Scientist: The target is a bacterial GNAT family acetyltransferase: MPGGYEISIDPHRLDVEVIHKFLAEESYWSPGIPRTVVERAIANSLCFGVYHGAAQIGLARVVTDKSTFALLADVFILEAHRGKGLSKWLMRCVVEHEDLQGLRRLLLLTSDAHGLYRQFGFEALGNPSRFMEIVRPDLYRSR

The starting binder is a nanobody, numbered sequentially along its chain: DVQLQASGGGSVQAGGSLRLSCVASQNISSFPAMGWYRQVPGSQRERVALITRDGTNYAGSVEGRFTISRDNAKNSIYLQMNNLKPEDSAVYYCRAWGSTTYWGQGTQVTVSS

Predicted structure:
Amino acid sequence: MPGGYEISIDPHRLDVEVIHKFLAEESYWSPGIPRTVVERAIANSLCFGVYHGAAQIGLARVVTDKSTFALLADVFILEAHRGKGLSKWLMRCVVEHEDLQGLRRLLLLTSDAHGLYRQFGFEALGNPSRFMEIVRPDLYRSR
Amino acid sequence: DVQLQASGGGSVQAGGSLRLSCVASQNISSFPAMGWYRQVPGSQRERVALITRDGTNYAGSVEGRFTISRDNAKNSIYLQMNNLKPEDSAVYYCRAWGSTTYWGQGTQVTVSS
């Protein structure tokens, strides 16, 4: 465990301002997401906050029924805290968490972090044609 | 290592137009996203425009006036800025999301009233 850092699933510790600012303004995958949507999403997910002292500096959000399926979303470490092994530590906490054992499927989407996730047993889909989606790319903007 | 070079800034009167360019040293088709930010001295950078494979996104203050576009053949993104206002005066930076965050050098935009 790196010095001064902590990972916690306590929802009362989540800093919605930090999470919203990152997702809406720094991430490429949810540009313009409204604060109220972020609040609802974290309230309905198992969230792992990464903390340095009292400050939240990272997140992993898991959408799950804790029994059959989970989707790992919104994984980030704030830029000032990268390069310290925190992403690996965070992923270890997620994959080892008691509420995430026994799932038939733990899924994620990534454009740029395949190497990290392979270290924890994630692989490309064995049968991608079985996955279907509806995508609304303009949901958070007018055009 | 990726290098981004922004250009096209200058001085214009309010209501005028400018087009910014950002040229990458590597193939931009592999980046999940690119964007434009601006910064006034003493303030934090703010995101002005974003382009991804799924579309574009703009800050509310520039919606309808600015257009981001991408040309993979030229490894470039552009920002067309129309109906410029004095409040748009800033140093503009391009950004790419890749293996890490890449930033271009700034280009100054100055809008006179």

Where does it sit?

Colleague: Across a helix bearing target E25 and E26 and the loop that follows. Binder P32, A33, L50 and W97 gather around target Y28, L50 and N57 meet target P31, and binder R95 forms a salt bridge with target E26. All structures and outcomes here are computed predictions, with no experimental check.

Scientist: How do D54L and G55F, in CDR2, affect the favourability of binding?

Colleague: It is predicted to stay about the same, so the starting design stands. Binder position 54 only grazes target P137 either way. F55 rests against target P31 and P137, where glycine had no stable contact, yet the extra nonpolar contact brings no evident gain.

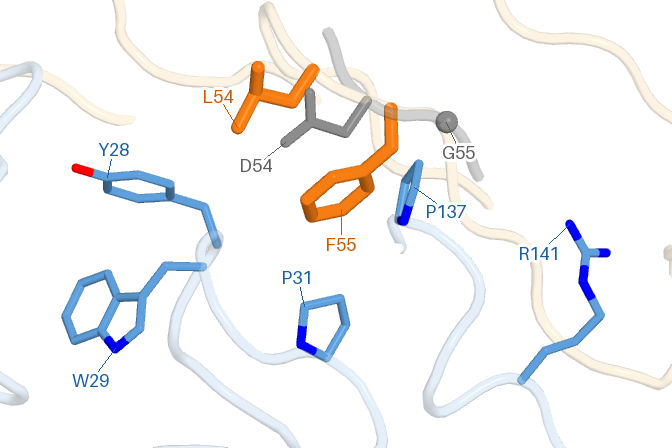
G55F and D54L near target P31 and P137, with old side chains gray, new ones orange and target residues blue. Each close-up shows one of several predicted models, with close polar atoms joined by dashes; the discussion ignores those that don't recur across predictions.

Scientist: I need a binder at least as good as the start. Does T52N with R53D clear that bar?

Colleague: Yes, it is predicted to surpass it, and becomes the best design so far. In CDR2, T52 only brushed target Y28, whereas the N52 amide hydrogen-bonds to its backbone. D53 hydrogen-bonds to target S111, where arginine had no lasting partner. The pose also shifts: binder R47 trades some contacts at target E25 and S27 for P31, and binder E63 gains a salt bridge with target R141. Either swap could be responsible.

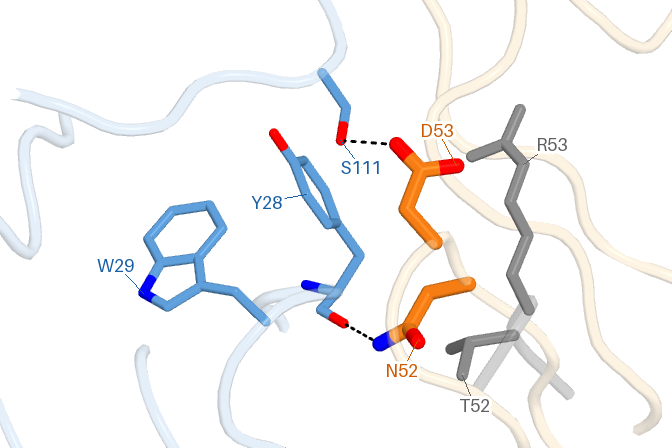
T52N and R53D beside target Y28, W29 and S111.

Scientist: Does a design with L50Y and Y58G bind more or less avidly than the best so far?

Colleague: Far less avidly, by prediction. In CDR2, L50 lay against target P31 and Y58 skimmed target R141. The variant has no reliable placement, so its contacts can't be read. Tyrosine may crowd the proline, or glycine may loosen the binder's strand.

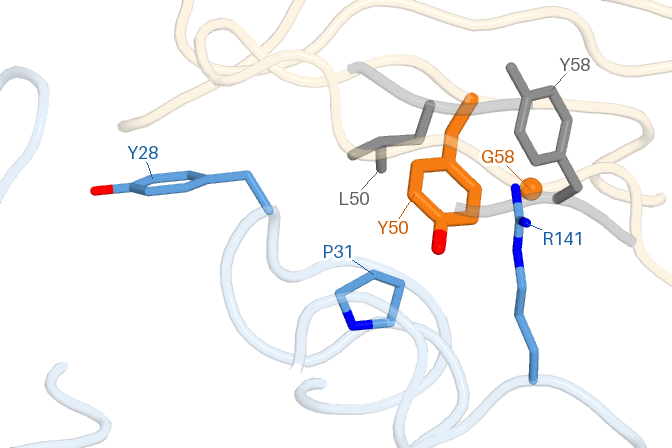
L50Y and Y58G with target Y28, P31 and R141.

Scientist: What do A33F, L50M and N57K do to binding?

Colleague: Predicted favourability drops sharply. A33, in CDR1, sat against target Y28, while L50 and N57 flanked target P31. All three side chains grow longer, and no dependable pose emerges. Crowding is plausible, but the culprit is unclear.

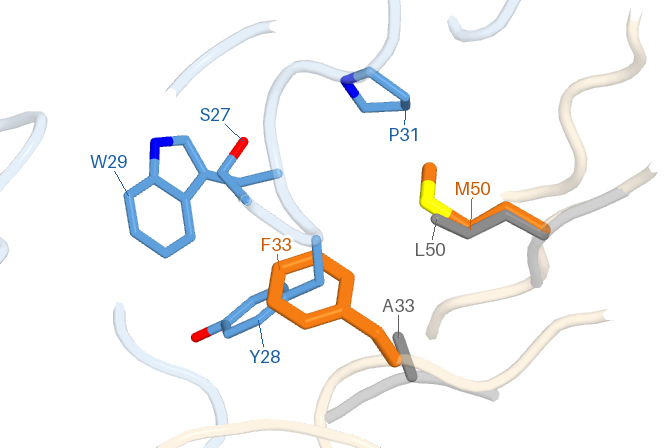
A33F and L50M, overlaid on the earlier design's pose, near target Y28 and P31.

Scientist: Does N52L with D53R match the best design so far?

Colleague: No, it is predicted to fall short. L52 touches target Y28 but has no polar group to keep the bond to its backbone. R53 merely brushes target S111, which aspartate hydrogen-bonded. Nonpolar contact seems a poor substitute for those bonds.

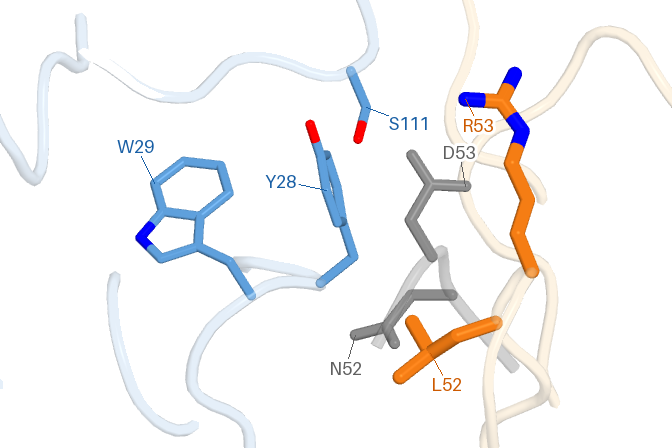
N52L and D53R beside target Y28, W29 and S111.

Scientist: With F31L and P32A in CDR1, is binding more or less avid?

Colleague: More avid in the prediction, making this the best design so far. Binder position 31 has no stable contact either way. A32 keeps the proline's contacts with target Y28 and D112 and adds S111. Binder R95 gains a hydrogen bond to the backbone of target E26, while binder T100 loses one to target E79. Removing the proline may let the loop settle, though neither swap is isolated.

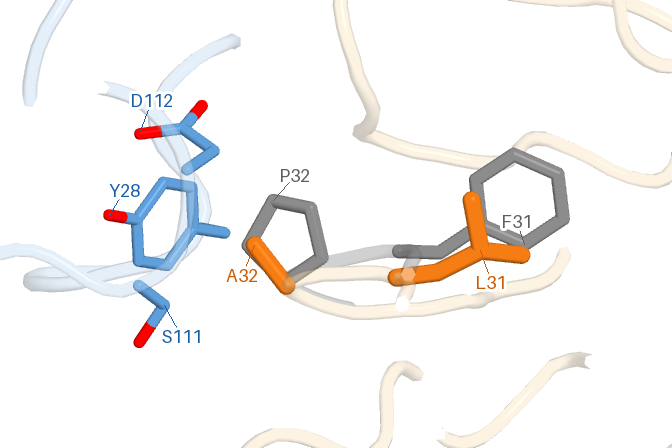
P32A and F31L with target Y28, S111 and D112.

Scientist: How is favourability affected by R95K, G98N and S99F, in CDR3?

Colleague: It is predicted to go up, and all three are carried forward. K95 keeps the bond to the backbone of target E26 but loses arginine's salt bridge. Binder position 98 still only grazes target D112. S99 had no steady partner, whereas F99 lays its ring against target A113 and bonds to D112 through its own backbone. Binder T100 also gains a hydrogen bond to target R82. These gains may outweigh the lost bridge.

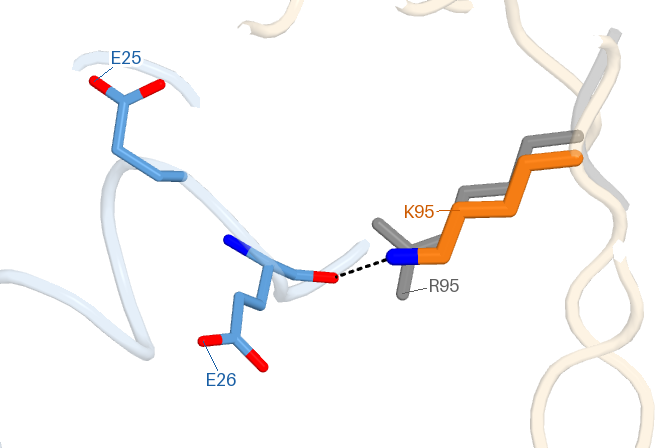
R95K beside target E25 and E26.

Scientist: Do N52D, N98G and F99D clear the new bar?

Colleague: No, the prediction falls far short. D52 loses the bond to the backbone of target Y28, perhaps because aspartate can't donate one. G98 skims target D112 as asparagine did. D99 gives up the D112 bond and A113 contact, and puts negative charge near an acidic residue. Binder D53 and T100 lose their hydrogen bonds too.

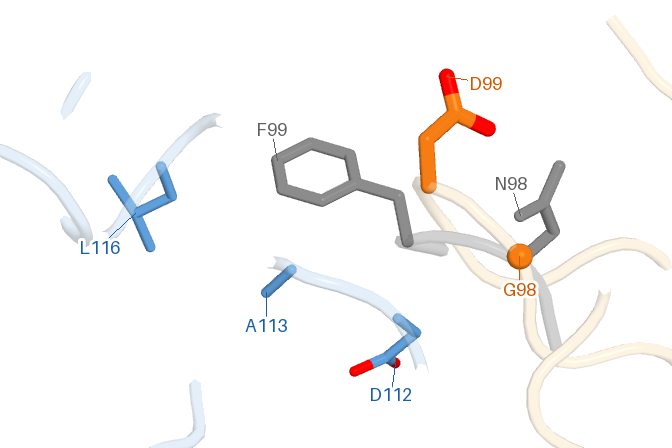
F99D and N98G near target D112, A113 and L116.

Scientist: Does N57H with F99S bind more or less avidly?

Colleague: Less avidly, as modelled. H57 meets target P31 as asparagine did. S99 hydrogen-bonds to the backbone of target D112 but leaves A113 uncovered, which hints that the ring matters. However, binder R47 also loses its salt bridge to target E25, and K95 its bond to target E26.

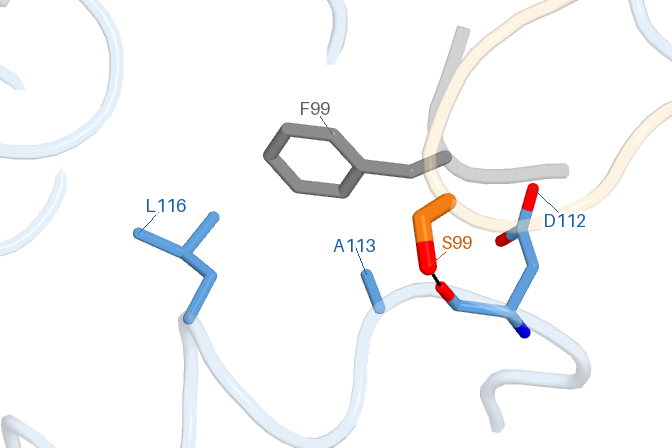
F99S near target D112, A113 and L116.

Scientist: What happens to favourability with W97F and T101H, in CDR3?

Colleague: It is predicted to fall steeply. W97 lay against target S27 and Y28 and hydrogen-bonded to the backbone of E26. F97, smaller and without the indole NH, keeps only Y28. H101 bonds to target R82, which threonine only brushed, but binder Y37 and R47 lose their bond and salt bridge, respectively, to target E25. Losing tryptophan is the likelier cause.

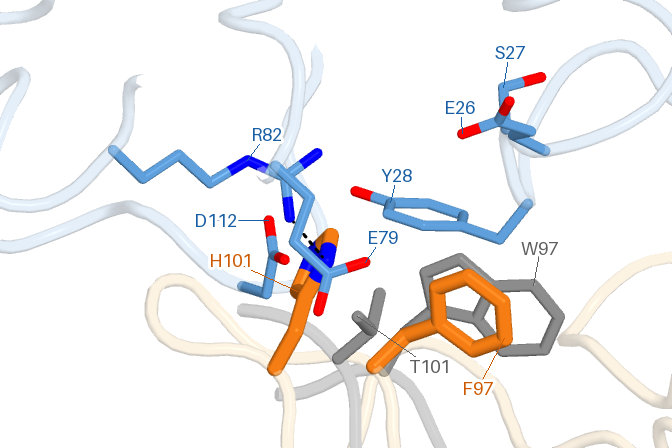
W97F and T101H with target E26, S27, Y28, E79 and R82.

Scientist: Is D53K with D54E at least as good as the best so far?

Colleague: Yes, it is predicted to roughly match it, though without replacing it. K53 loses the hydrogen bond to target S111, and E54 grazes target P137 as before. That bond therefore seems dispensable, suggesting that position 52 mattered more when N52L and D53R came together.

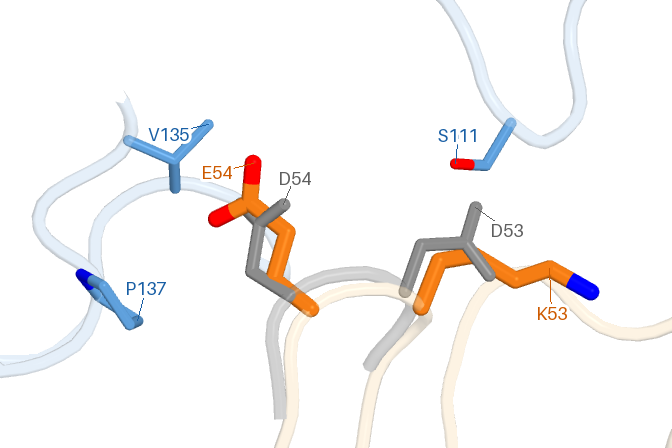
D53K and D54E near target S111, V135 and P137.

Scientist: Do N57W and K95H make binding more or less avid?

Colleague: Much less avid, the prediction says. W57 still contacts target P31, but H95 loses the bond to target E26, perhaps lacking lysine's reach. Binder R47 rearranges, gaining some backbone bonds while giving up target A24, P31 and the E25 salt bridge. The bulk at 57 could also be responsible.

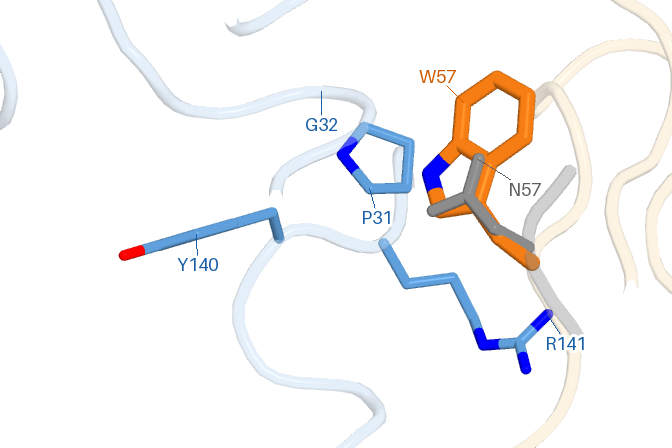
N57W near target P31, G32, Y140 and R141.

Scientist: How do A33L and T100W affect favourability?

Colleague: It is predicted to drop a long way, with no trustworthy pose. Binder A33 fitted against target Y28 and T100 hydrogen-bonded to target R82. Both replacements are much larger, and either might disturb the fit.

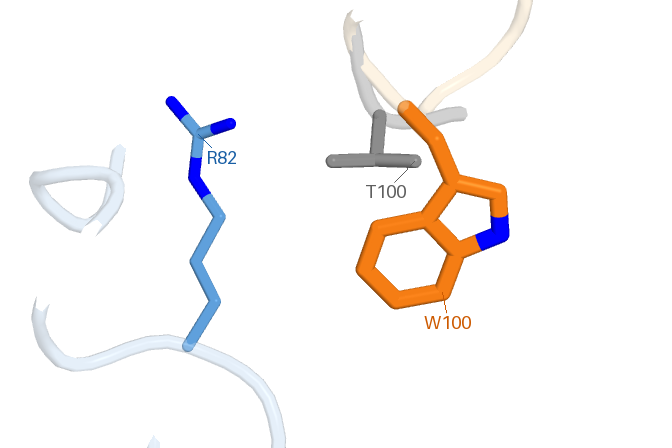
T100W, overlaid on the earlier design's pose, beside target R82.

Scientist: Does A33G with T100Y clear the bar?

Colleague: No, it is predicted to miss widely, again without a settled pose. Glycine removes the methyl that met target Y28, and tyrosine replaces the short side chain that bonded target R82. Position 33 may need alanine's size, but an aromatic at 100 could equally explain both of these designs.

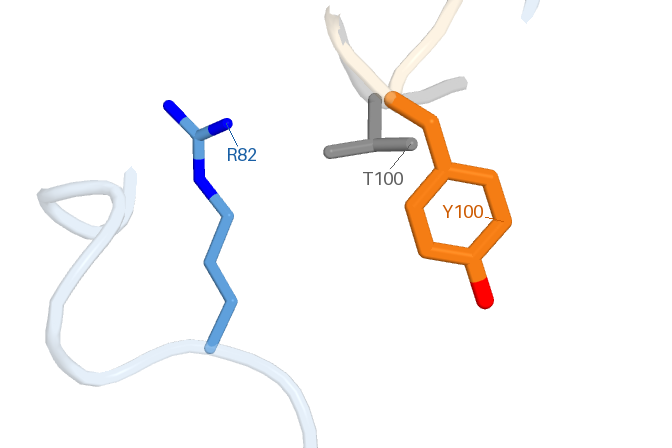
T100Y, overlaid on the earlier design's pose, beside target R82.

Scientist: Is N52I with W97M more or less avid?

Colleague: Far less avid, as computed, and its placement is uncertain. The binder loses the amide that bonded the backbone of target Y28 and the indole that bonded that of E26. Neither new side chain can donate a hydrogen bond, which may leave the target loop poorly held.

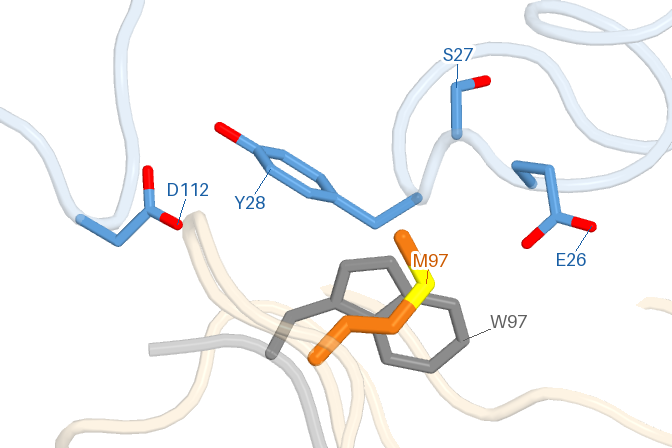
W97M with target E26, S27, Y28 and D112.

Scientist: What do L50R and D54E do to favourability?

Colleague: They are predicted to lower it greatly. R50 keeps leucine's contact with target P31, adds Y28 and bonds to its backbone, but binder N52 and D53 lose their bonds to target Y28 and S111. E54 still skims target P137 and was tolerated earlier, so arginine is the likelier cause, perhaps by displacing N52.

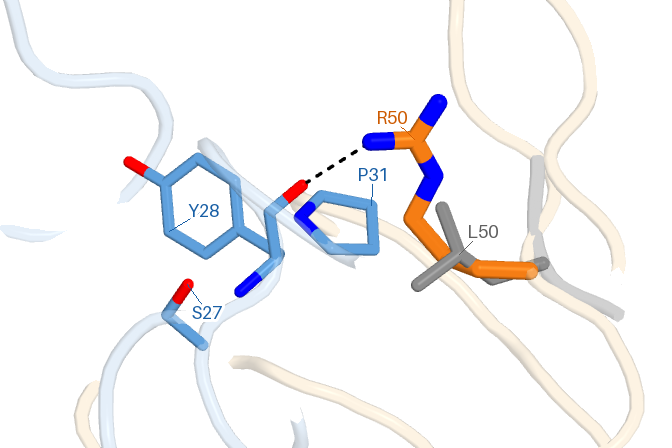
L50R beside target S27, Y28 and P31.

Scientist: Does a design with D54I, W97T and F99Y reach the bar?

Colleague: No, it is predicted to fall well below, and has no reliable pose. Binder D54 hardly met the target, and Y99 keeps a ring like the one that touched target A113. Threonine, though, is much too small to span target E26 to Y28 as W97 did, making it my main suspect.

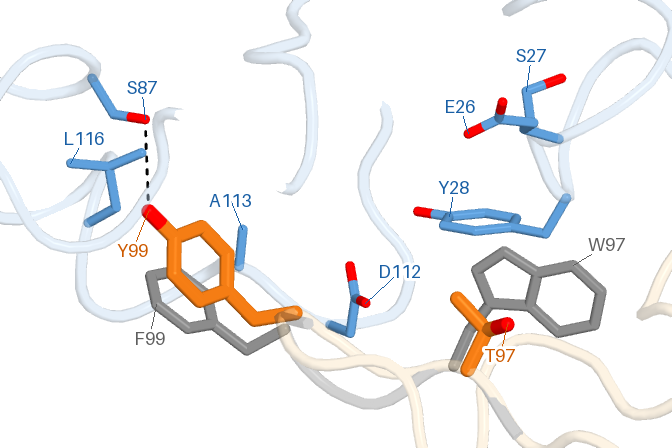
F99Y and W97T near target E26, S27, Y28, D112 and A113.

Scientist: Do S29D and F99D give more or less avid binding?

Colleague: Less avid, by prediction. Binder position 29, in CDR1, makes no stable contact either way. D99 loses both the bond to target D112 and the contact with A113, consistent with a carboxylate being unwelcome beside D112.

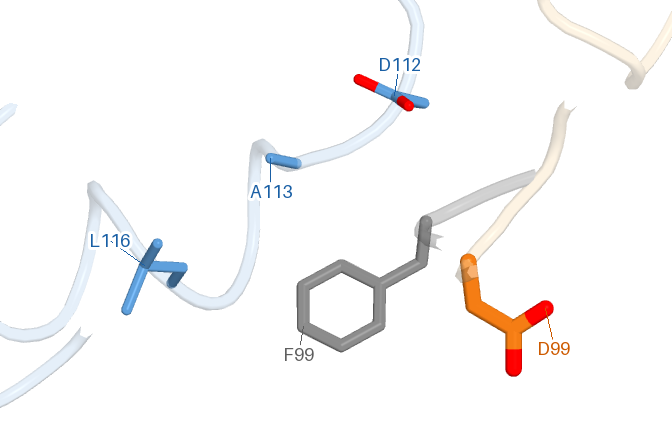
F99D near target D112, A113 and L116.

Scientist: Which design is best overall?

Colleague: The one carrying F31L, P32A, T52N, R53D, R95K, G98N and S99F. It is predicted to bind far better than the start, with moderate confidence in its interface.

Its sequence is: DVQLQASGGGSVQAGGSLRLSCVASQNISSLAAMGWYRQVPGSQRERVALINDDGTNYAGSVEGRFTISRDNAKNSIYLQMNNLKPEDSAVYYCKAWNFTTYWGQGTQVTVSS

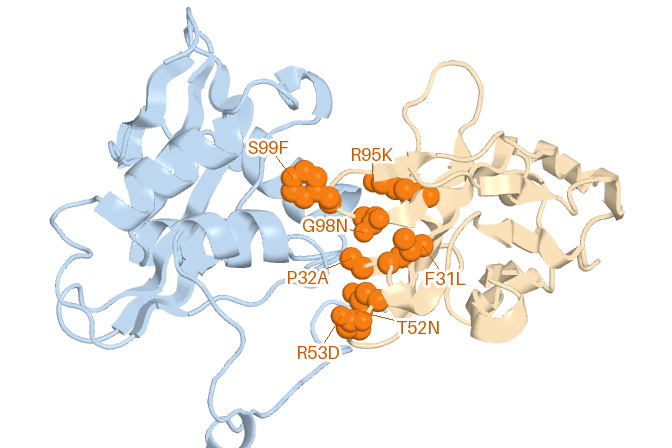
The final complex, with the target pale blue, the binder pale orange and side chains that differ from the start as orange spheres.

Scientist: So what does this target want from a binder?

Colleague: The predictions favour a close fit around target Y28 and P31, with hydrogen bonds to the nearby backbone. On the binder, that means tryptophan at 97 and lysine at 95 to engage target E26, asparagine at 52 and alanines at 32 and 33 for Y28, and leucine at 50 and asparagine at 57 for P31. Phenylalanine at 99 covers target A113, and threonine at 100 bonds target R82. From the framework, Y37 and R47 hold target E25, Q44 bonds target K21, and E63 pairs with target R141.

Binder positions 53 to 55 look tolerant. The predictions disfavour replacing W97 or N52, changing A33 or L50, and putting aspartate at 99 or a large ring at 57 or 100. Since the swaps came in groups, each single-position preference remains an inference.